User: The surface this nanobody covers is a patch of strands and neighbouring loops on a secreted alpha-galactosidase from Burkholderiaceae, possibly a single domain of the enzyme.

The target: MSSCGACSGGQDVGYVGNGDGTSNGTLTINGISVAADGTYSVAIAYVNGDSAPRSAQLSFDGAAPVSVSFPSTGGWGNVSTLTVTGAFRQGSANTLKFANPTGWAPDIDGIGAPAKQ

The starting nanobody: QVQLVESGGGLVQAGGSLRLSCAASGFISDYKLMGWYRQAPGKEREFVAAINRRGNMEYYADSVKGRFTISRDNAKNTVYLQMNSLKPEDTAVYYCAVIQRRLGRGRFRALYWGQGTQVTVSS

Modelled complex:
Amino acid sequence: MSSCGACSGGQDVGYVGNGDGTSNGTLTINGISVAADGTYSVAIAYVNGDSAPRSAQLSFDGAAPVSVSFPSTGGWGNVSTLTVTGAFRQGSANTLKFANPTGWAPDIDGIGAPAKQ
Amino acid sequence: QVQLVESGGGLVQAGGSLRLSCAASGFISDYKLMGWYRQAPGKEREFVAAINRRGNMEYYADSVKGRFTISRDNAKNTVYLQMNSLKPEDTAVYYCAVIQRRLGRGRFRALYWGQGTQVTVSS
Repeated sequence: MSSCGACSGGQDVGYVGNGDGTSNGTLTINGISVAADGTYSVAIAYVNGDSAPRSAQLSFDGAAPVSVSFPSTGGWGNVSTLTVTGAFRQGSANTLKFANPTGWAPDIDGIGAPAKQ
Repeated sequence: QVQLVESGGGLVQAGGSLRLSCAASGFISDYKLMGWYRQAPGKEREFVAAINRRGNMEYYADSVKGRFTISRDNAKNTVYLQMNSLKPEDTAVYYCAVIQRRLGRGRFRALYWGQGTQVTVSS
């Protein structure tokens, strides 16, 4: 067992998706507040520096996931937004989950406040 | 320089629960995550879970999703890993880490590690 205060970092690993066939990591954004049950627009801030689109499977409050395509942002330093729509329930316990069992998802920077449809 | 101190490991029967804590001292910028890796005997260290400074973005490895929950208490500068429905396969040394995301292509890189805390799950 090594103690490590200022030692170098570990190996890089993929954090959302399964582009290496083994990671299959997920991201959940929690604590999403809305004032009423309903359908909301959510702006997702993301980065996709590949030339091709990346997909992510999105689940609103644990509902069946839907596949969403995230176009290239033209570089790994470029953030763009993509708006999605889904159902939330009144309160502050809503979640939005991102996964991709077959490839890498885009990097997710966060979401804007949901806007009721 | 950041120091990380893990606690809460131990021996537990399969199906049981443990809660790990990681107290951090020193400054961790808002862009860094805190989280957990684990290393079972004879295996490479693997990612378990991470959470951002704000506490609203939680990342999980496939092997623990649905069973483990990461959380944090910023007043105490402490991150927790609630481990439920434990299996013998969860036996490992668990390391708290400061993690950098956005190394391109959605990758994590652990920058600092704690000393680790042993979790042993008996069948």

How does it sit there?

Model: Its CDR2 and adjoining framework pair backbone to backbone with the target's T26, T28 and N30, while CDR3 lies over the target's V13 and Y15. Numbering is sequential along each chain, with no antibody scheme. All structures and outcomes here are computed predictions, untested by experiment.

User: The first step is R101A. In CDR3, R101 forms a salt bridge with target D109 and a hydrogen bond to the backbone of target I108. Does the substitution weaken or strengthen binding?

Model: It greatly weakens predicted binding, leaving no reliable pose. Alanine can make neither side-chain interaction, so the starting loop probably depends on this anchor.

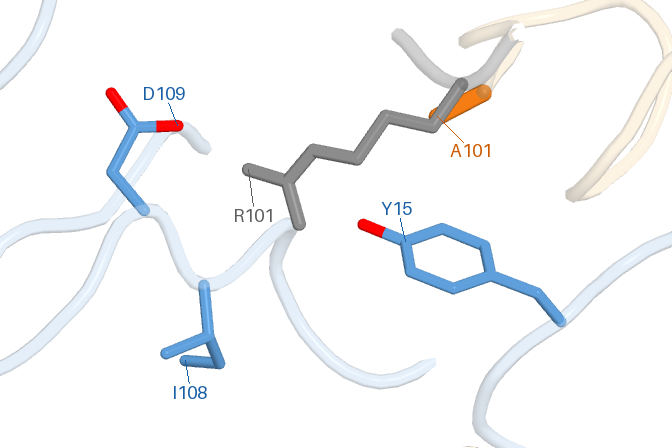
R101A near target Y15, I108 and D109, with the old side chain gray, the new one orange and target residues blue. These views use one predicted model apiece and draw its polar contacts as dashes; the text follows the consensus of the predictions, so the two can differ.

User: Take E58Q+R105T+G106S+R107K. The binder's E58 hydrogen-bonds to target T28 and N30, and G106 to target Y15 and D107. Its R105 grazes target W76 and D107, and R107 rests on target D12 and V13. Does this reduce affinity?

Model: Yes, predicted affinity falls sharply. No convincing complex forms, and the four substitutions cannot be judged separately.

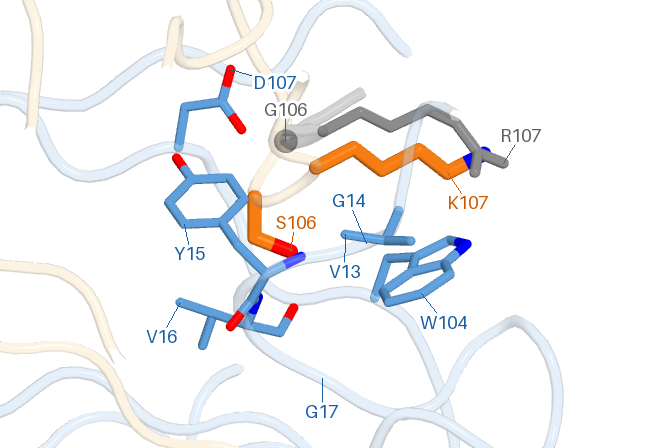
R107K and G106S near target V13, Y15 and D107.

User: N56 in CDR2 pairs its backbone with that of target N30. Does N56G give better affinity than the running best has?

Model: No, far poorer predicted affinity, with no settled pose. Glycine can still make that bond, so the contact alone doesn't explain it. Added flexibility may loosen the CDR2 turn.

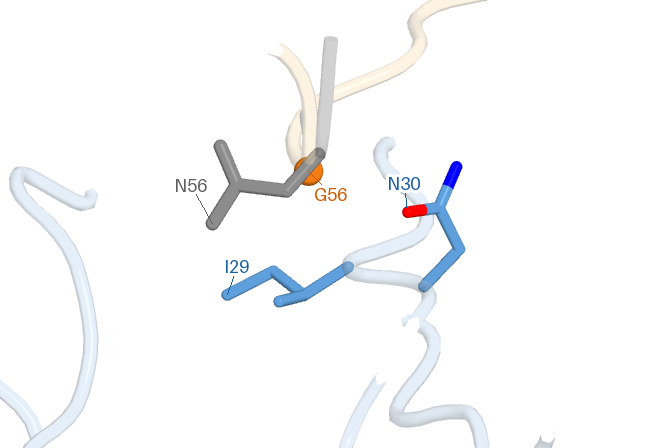
N56G beside target I29 and N30.

User: Suppose the running best acquires R101Y+G106W, changing the residues that bond to target I108 and D109, and to target Y15 and D107. Which way would binding move?

Model: Steeply downward, by prediction, with no dependable pose. Tyrosine cannot keep the salt bridge, and tryptophan may crowd a closely approaching backbone. Either could be responsible.

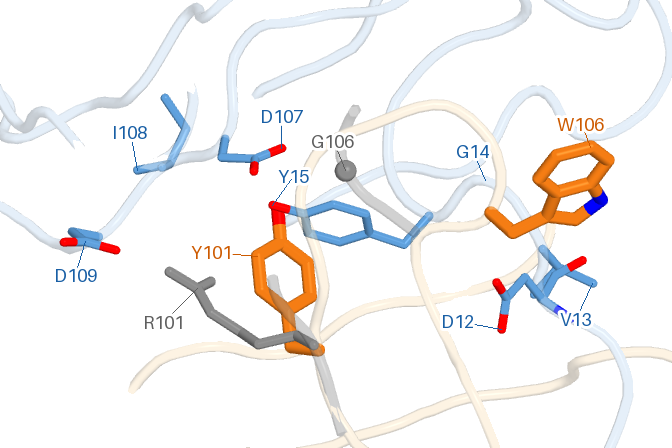
G106W and R101Y near target Y15, D107 and D109.

User: In CDR2, M57 lies against target L27 and D109, and E58 bonds to target T28 and N30. Does M57H+E58N weaken or strengthen binding?

Model: It weakens modelled binding severely, and the binder's placement becomes uncertain. Histidine may suit the leucine less than flexible methionine does, or the shorter asparagine may fall short of target N30.

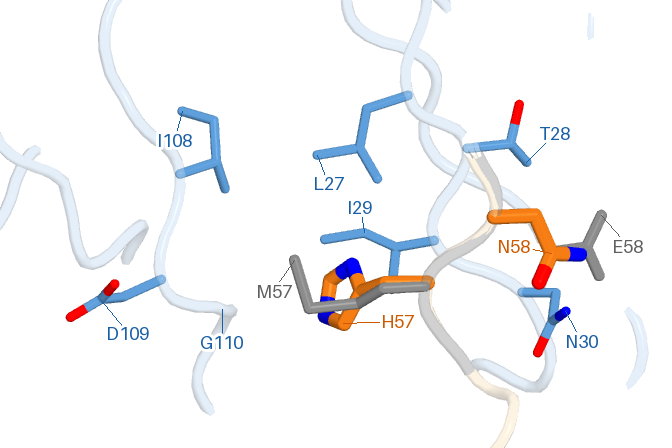
M57H and E58N near target L27, T28 and N30.

User: Consider Y31D+R101A+L103P+R105G. The binder's Y31 and L103 have no lasting contact, R101 holds target I108 and D109, and R105 grazes target W76 and D107. Does this reduce affinity?

Model: No, predicted affinity increases, and this becomes the running best. The binder's P103 now rests on target W76, the backbone of its G104 bonds to target R54, and G105 brushes target W104. D31 and A101 make no consistent contact.

R101A is very costly alone, so its companions apparently compensate. Proline and glycine may reshape CDR3 to grip elsewhere, though no single substitution can take the credit.

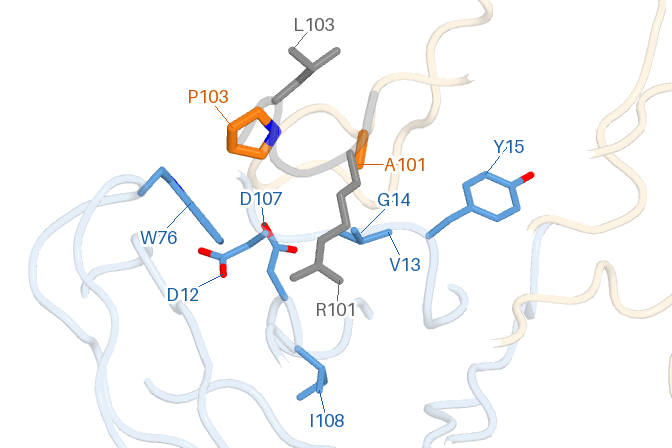
R101A and L103P near target V13, Y15 and W76.

User: In this design, the binder's D30 has no regular contact, and its R107 only skims target G14, Y15 and W104. Does D30S+R107K give better affinity than the running best has?

Model: Yes, better predicted affinity, and both are carried forward. The pose shifts, with binder K107 forming a salt bridge to target D20 and a hydrogen bond to target S23. The binder's R102 pairs backbones with target G14, and E58 packs against target N30, while P103 leaves target W76. Lysine's compact charged tip plausibly suits this polar spot, although S30, which makes no steady contact, could help indirectly.

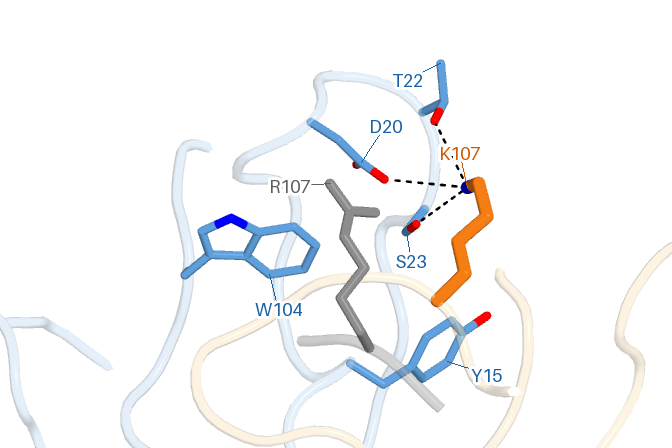
R107K near target D20, S23 and Y15.

User: Binder N56 pairs with target N30, and Y59 sits on target V13, V16 and L27. If the running best acquires N56D+Y59H, where does binding go?

Model: Far downward, most likely, as no credible pose is predicted. Histidine offers that hydrophobic cluster a smaller, more polar ring, and aspartate adds charge to the turn. Their effects aren't separated.

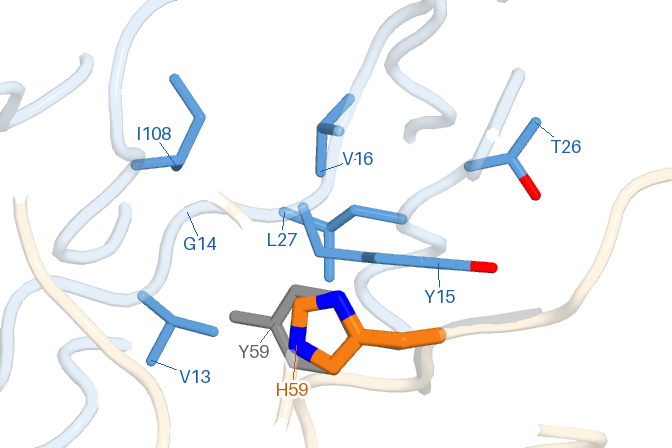
Y59H near target V13, V16 and L27.

User: The backbone of binder D31 now bonds to target Q11, while G106 lightly touches target Y15 and W104. Does D31G+G106A weaken or strengthen binding?

Model: It weakens predicted binding drastically, with no clear docking. Glycine might loosen CDR1, or alanine might restrict a bend that CDR3 needs.

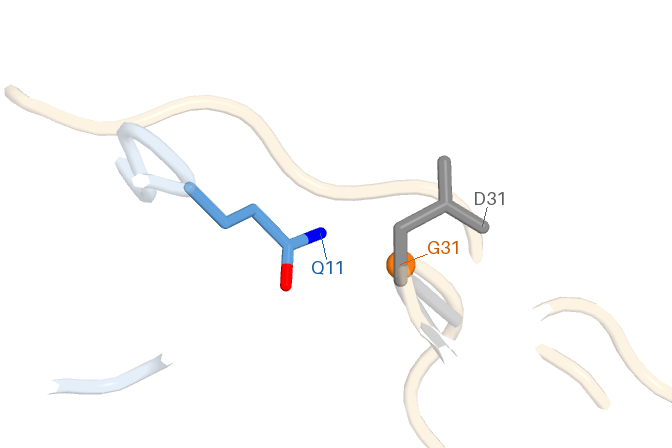
D31G beside target Q11.

User: What about G55E+P103N+K107D+F108I? Binder G55 bonds through its backbone to target N30, and P103 rests on target D12. K107 holds target D20 and S23, and F108 covers target V13 and Y15. Does affinity drop?

Model: Yes, computed affinity drops heavily, and no trustworthy pose remains. Aspartate would face target D20 with a like charge, and isoleucine gives up an aromatic ring, but any of the four could contribute.

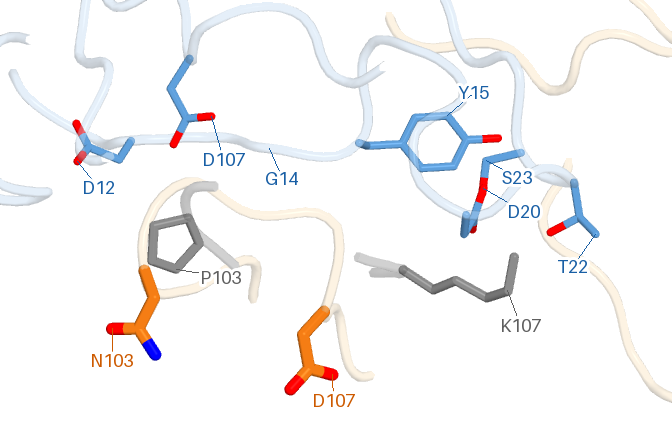
P103N and K107D near target D12, D20 and S23.

User: Next is E58N+G105V+G106Y+K107N. Binder E58 engages target T28 and N30, both glycines skim the area around target Y15 and W104, and K107 holds target D20 and S23. Does this beat the running best's affinity?

Model: No, predicted affinity is much poorer, without a definite pose. Losing the lysine's charge and adding bulk at both glycines are plausible causes, as is the shorter side chain at binder position 58.

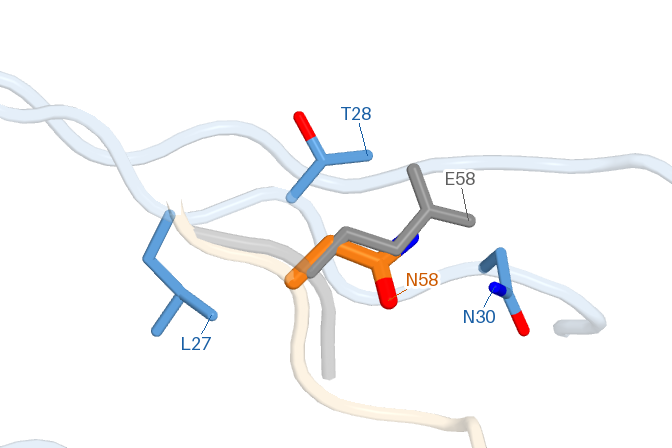
E58N near target L27, T28 and N30.

User: G105R+K107R restores two starting arginines. Binder G105 brushes target G14, Y15, R54, W104 and D107, and K107 bonds to target D20 and S23. Which way would binding move?

Model: Downward, the prediction says. The pose shifts, binder R105 finds no stable partner, and R107 leans on target D12 instead of bridging to D20. Binder M57 also loses target I29. A positive charge alone apparently doesn't secure that bridge, though R105 may be what displaces the loop.

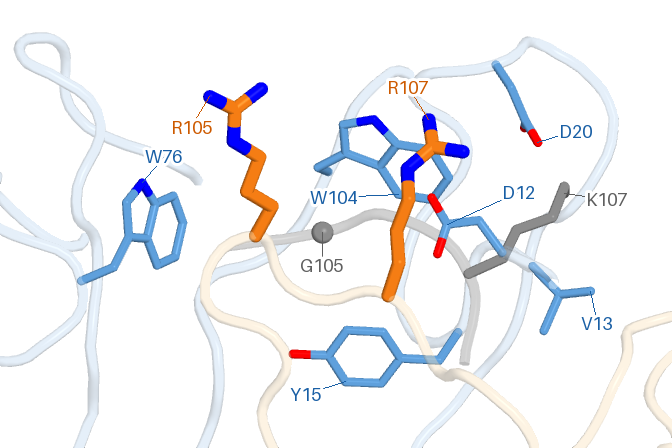
K107R and G105R near target D12, Y15 and D20.

User: Binder L33 just reaches target Q11 and V13, and the backbone of G104 bonds to target R54 and D107. Does L33K+G104S weaken or strengthen binding?

Model: It weakens predicted binding greatly, leaving the pose unresolved. Lysine brings charge near a valine, and serine may disturb the backbone geometry behind those bonds.

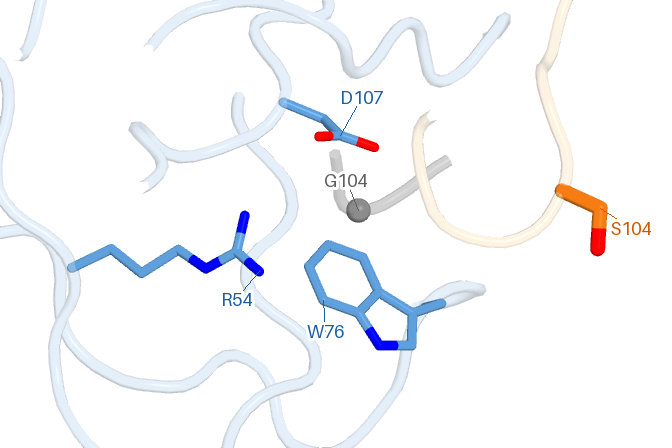
G104S near target R54, W76 and D107.

User: Does D31F, at the CDR1 residue whose backbone bonds to target Q11, reduce affinity?

Model: Yes, modelled affinity decreases steeply, with no reliable pose. A backbone bond doesn't explain this side-chain preference. The starting design docks with tyrosine here, so any intolerance of rings probably belongs to the newer arrangement.

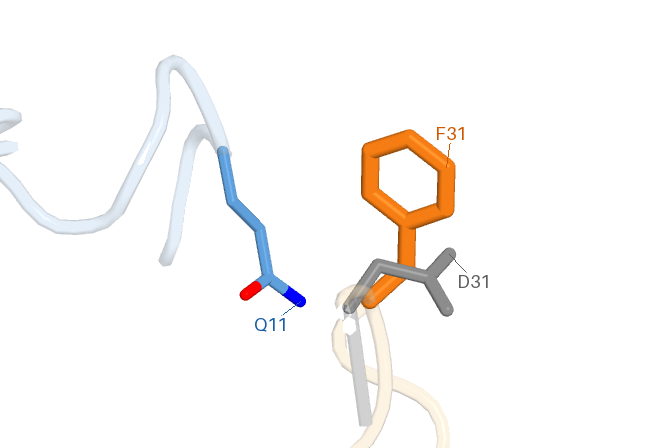
D31F beside target Q11.

User: Binder Y59 lies on target V13, V16 and L27. Does Y59W give better affinity than the running best has?

Model: No, poorer predicted affinity. Tryptophan keeps target V13 and L27 but trades V16 for Y15. Binder M57 loses target I29, while D31 gains packing on target Q11. The larger ring seems to fit at some cost to neighbouring CDR2 packing.

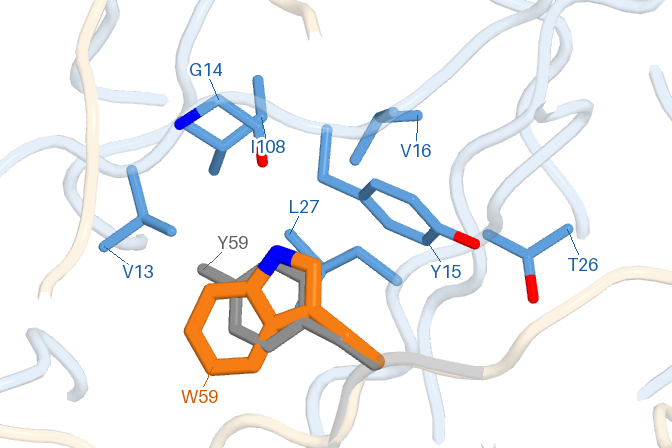
Y59W among target V13, Y15, V16 and L27.

User: If the running best acquires G104A, where the binder's backbone bonds to target R54 and D107, which way does binding go?

Model: Sharply downward, by prediction. Alanine touches target W76, but both hydrogen bonds disappear. Binder M57, E58 and A101 also lose packing on target I29, N30 and V13, respectively, though D31 gains some on Q11. Even a methyl group appears to upset this turn, which fits the earlier serine result.

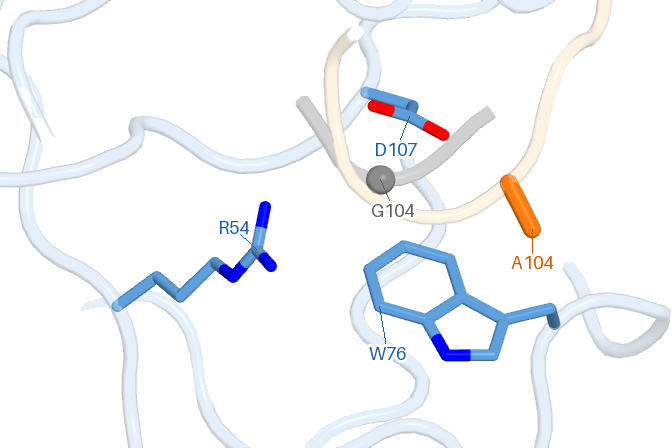
G104A near target R54, W76 and D107.

User: Now P103V+G105N+G106Q+K107E. Binder P103 rests on target D12, the glycines skim target Y15 and W104, and K107 holds target D20 and S23. Weaker or stronger binding?

Model: Much weaker in the prediction, with no convincing pose. The loop loses its proline and two glycines, and glutamate would likely repel target D20. The causes can't be untangled.

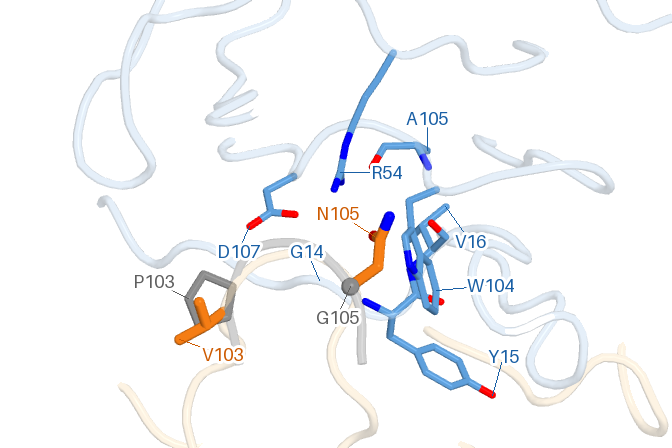
P103V and G105N near target Y15, R54 and W104.

User: A110 in CDR3 makes no sustained contact with the target. Does A110P reduce affinity?

Model: No, predicted affinity increases, making this the running best. Proline makes no sustained contact either, so the contacts don't explain the gain. It may stiffen the base of the loop in a useful shape.

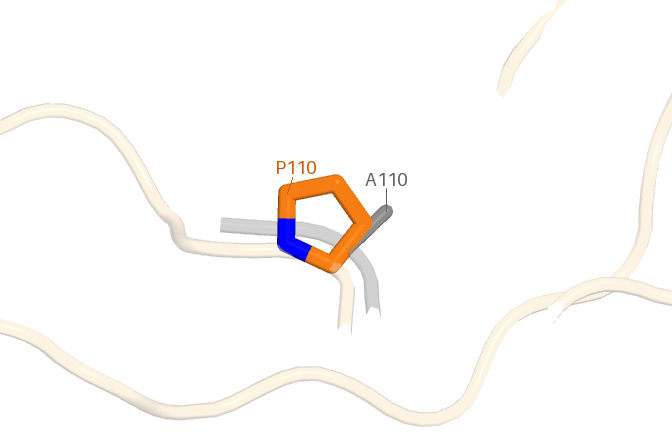
A110P, with no target residue close enough to be drawn.

User: Binder G105 brushes target G14, Y15, R54, W104 and D107. Does G105M give better affinity than the running best has?

Model: No, far poorer predicted affinity. Methionine only grazes target W104, and binder Q100 loses its contact with target M1. Glycine probably lets the loop bend close to the surface, consistent with the losses in variants carrying valine, arginine or asparagine here.

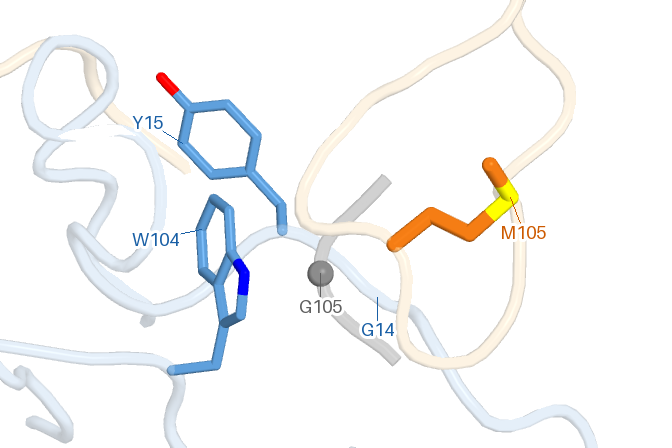
G105M near target G14, Y15 and W104.

User: Which design is best overall?

Model: The one carrying D30S+Y31D+R101A+L103P+R105G+R107K+A110P. It has a confidently modelled interface and far better predicted binding than the start.

Its sequence: QVQLVESGGGLVQAGGSLRLSCAASGFISSDKLMGWYRQAPGKEREFVAAINRRGNMEYYADSVKGRFTISRDNAKNTVYLQMNSLKPEDTAVYYCAVIQARPGGGKFRPLYWGQGTQVTVSS

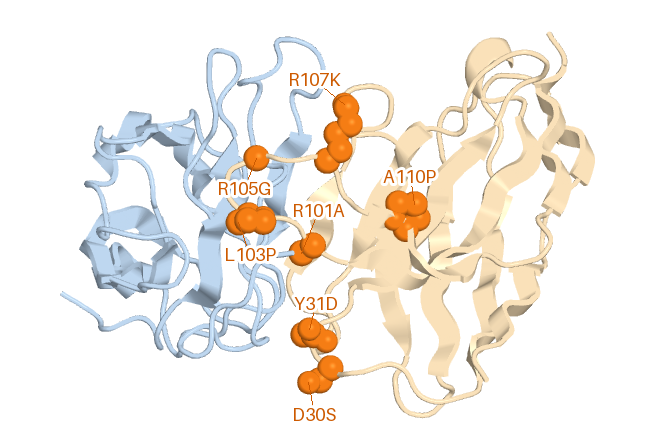
The final complex, with the target pale blue, the binder pale orange and side chains that differ from the start as orange spheres.

User: What does this target want from a binder?

Model: The predictions favor backbone pairing with target T26, T28 and N30, supplied by binder Y60, E58 and N56, with G55 also bonding to N30 and D62 to N24. Beside this, they favor hydrophobic cover: binder M57 on target L27 and I29, Y59 on target V13, V16 and L27, F108 on target V13 and Y15, and F47 on target Y15.

In CDR3, the favored loop grips largely through its backbone, with R102 bonding to target G14 and G104 to target R54 and D107. It has proline at binder positions 103 and 110 and glycine at 104 and 105. Glycine at 106 and lysine at 107 look preferable too, but neither is tested alone, and the lysine's bridge to target D20 is not among the final design's main contacts.

The predictions argue against side chains at binder 104 or 105, glycine at 56, tryptophan at 59, phenylalanine at 31 and, less certainly, an acid at 107. They also disfavor removing the binder's R101 salt bridge unless the loop has another way to hold on.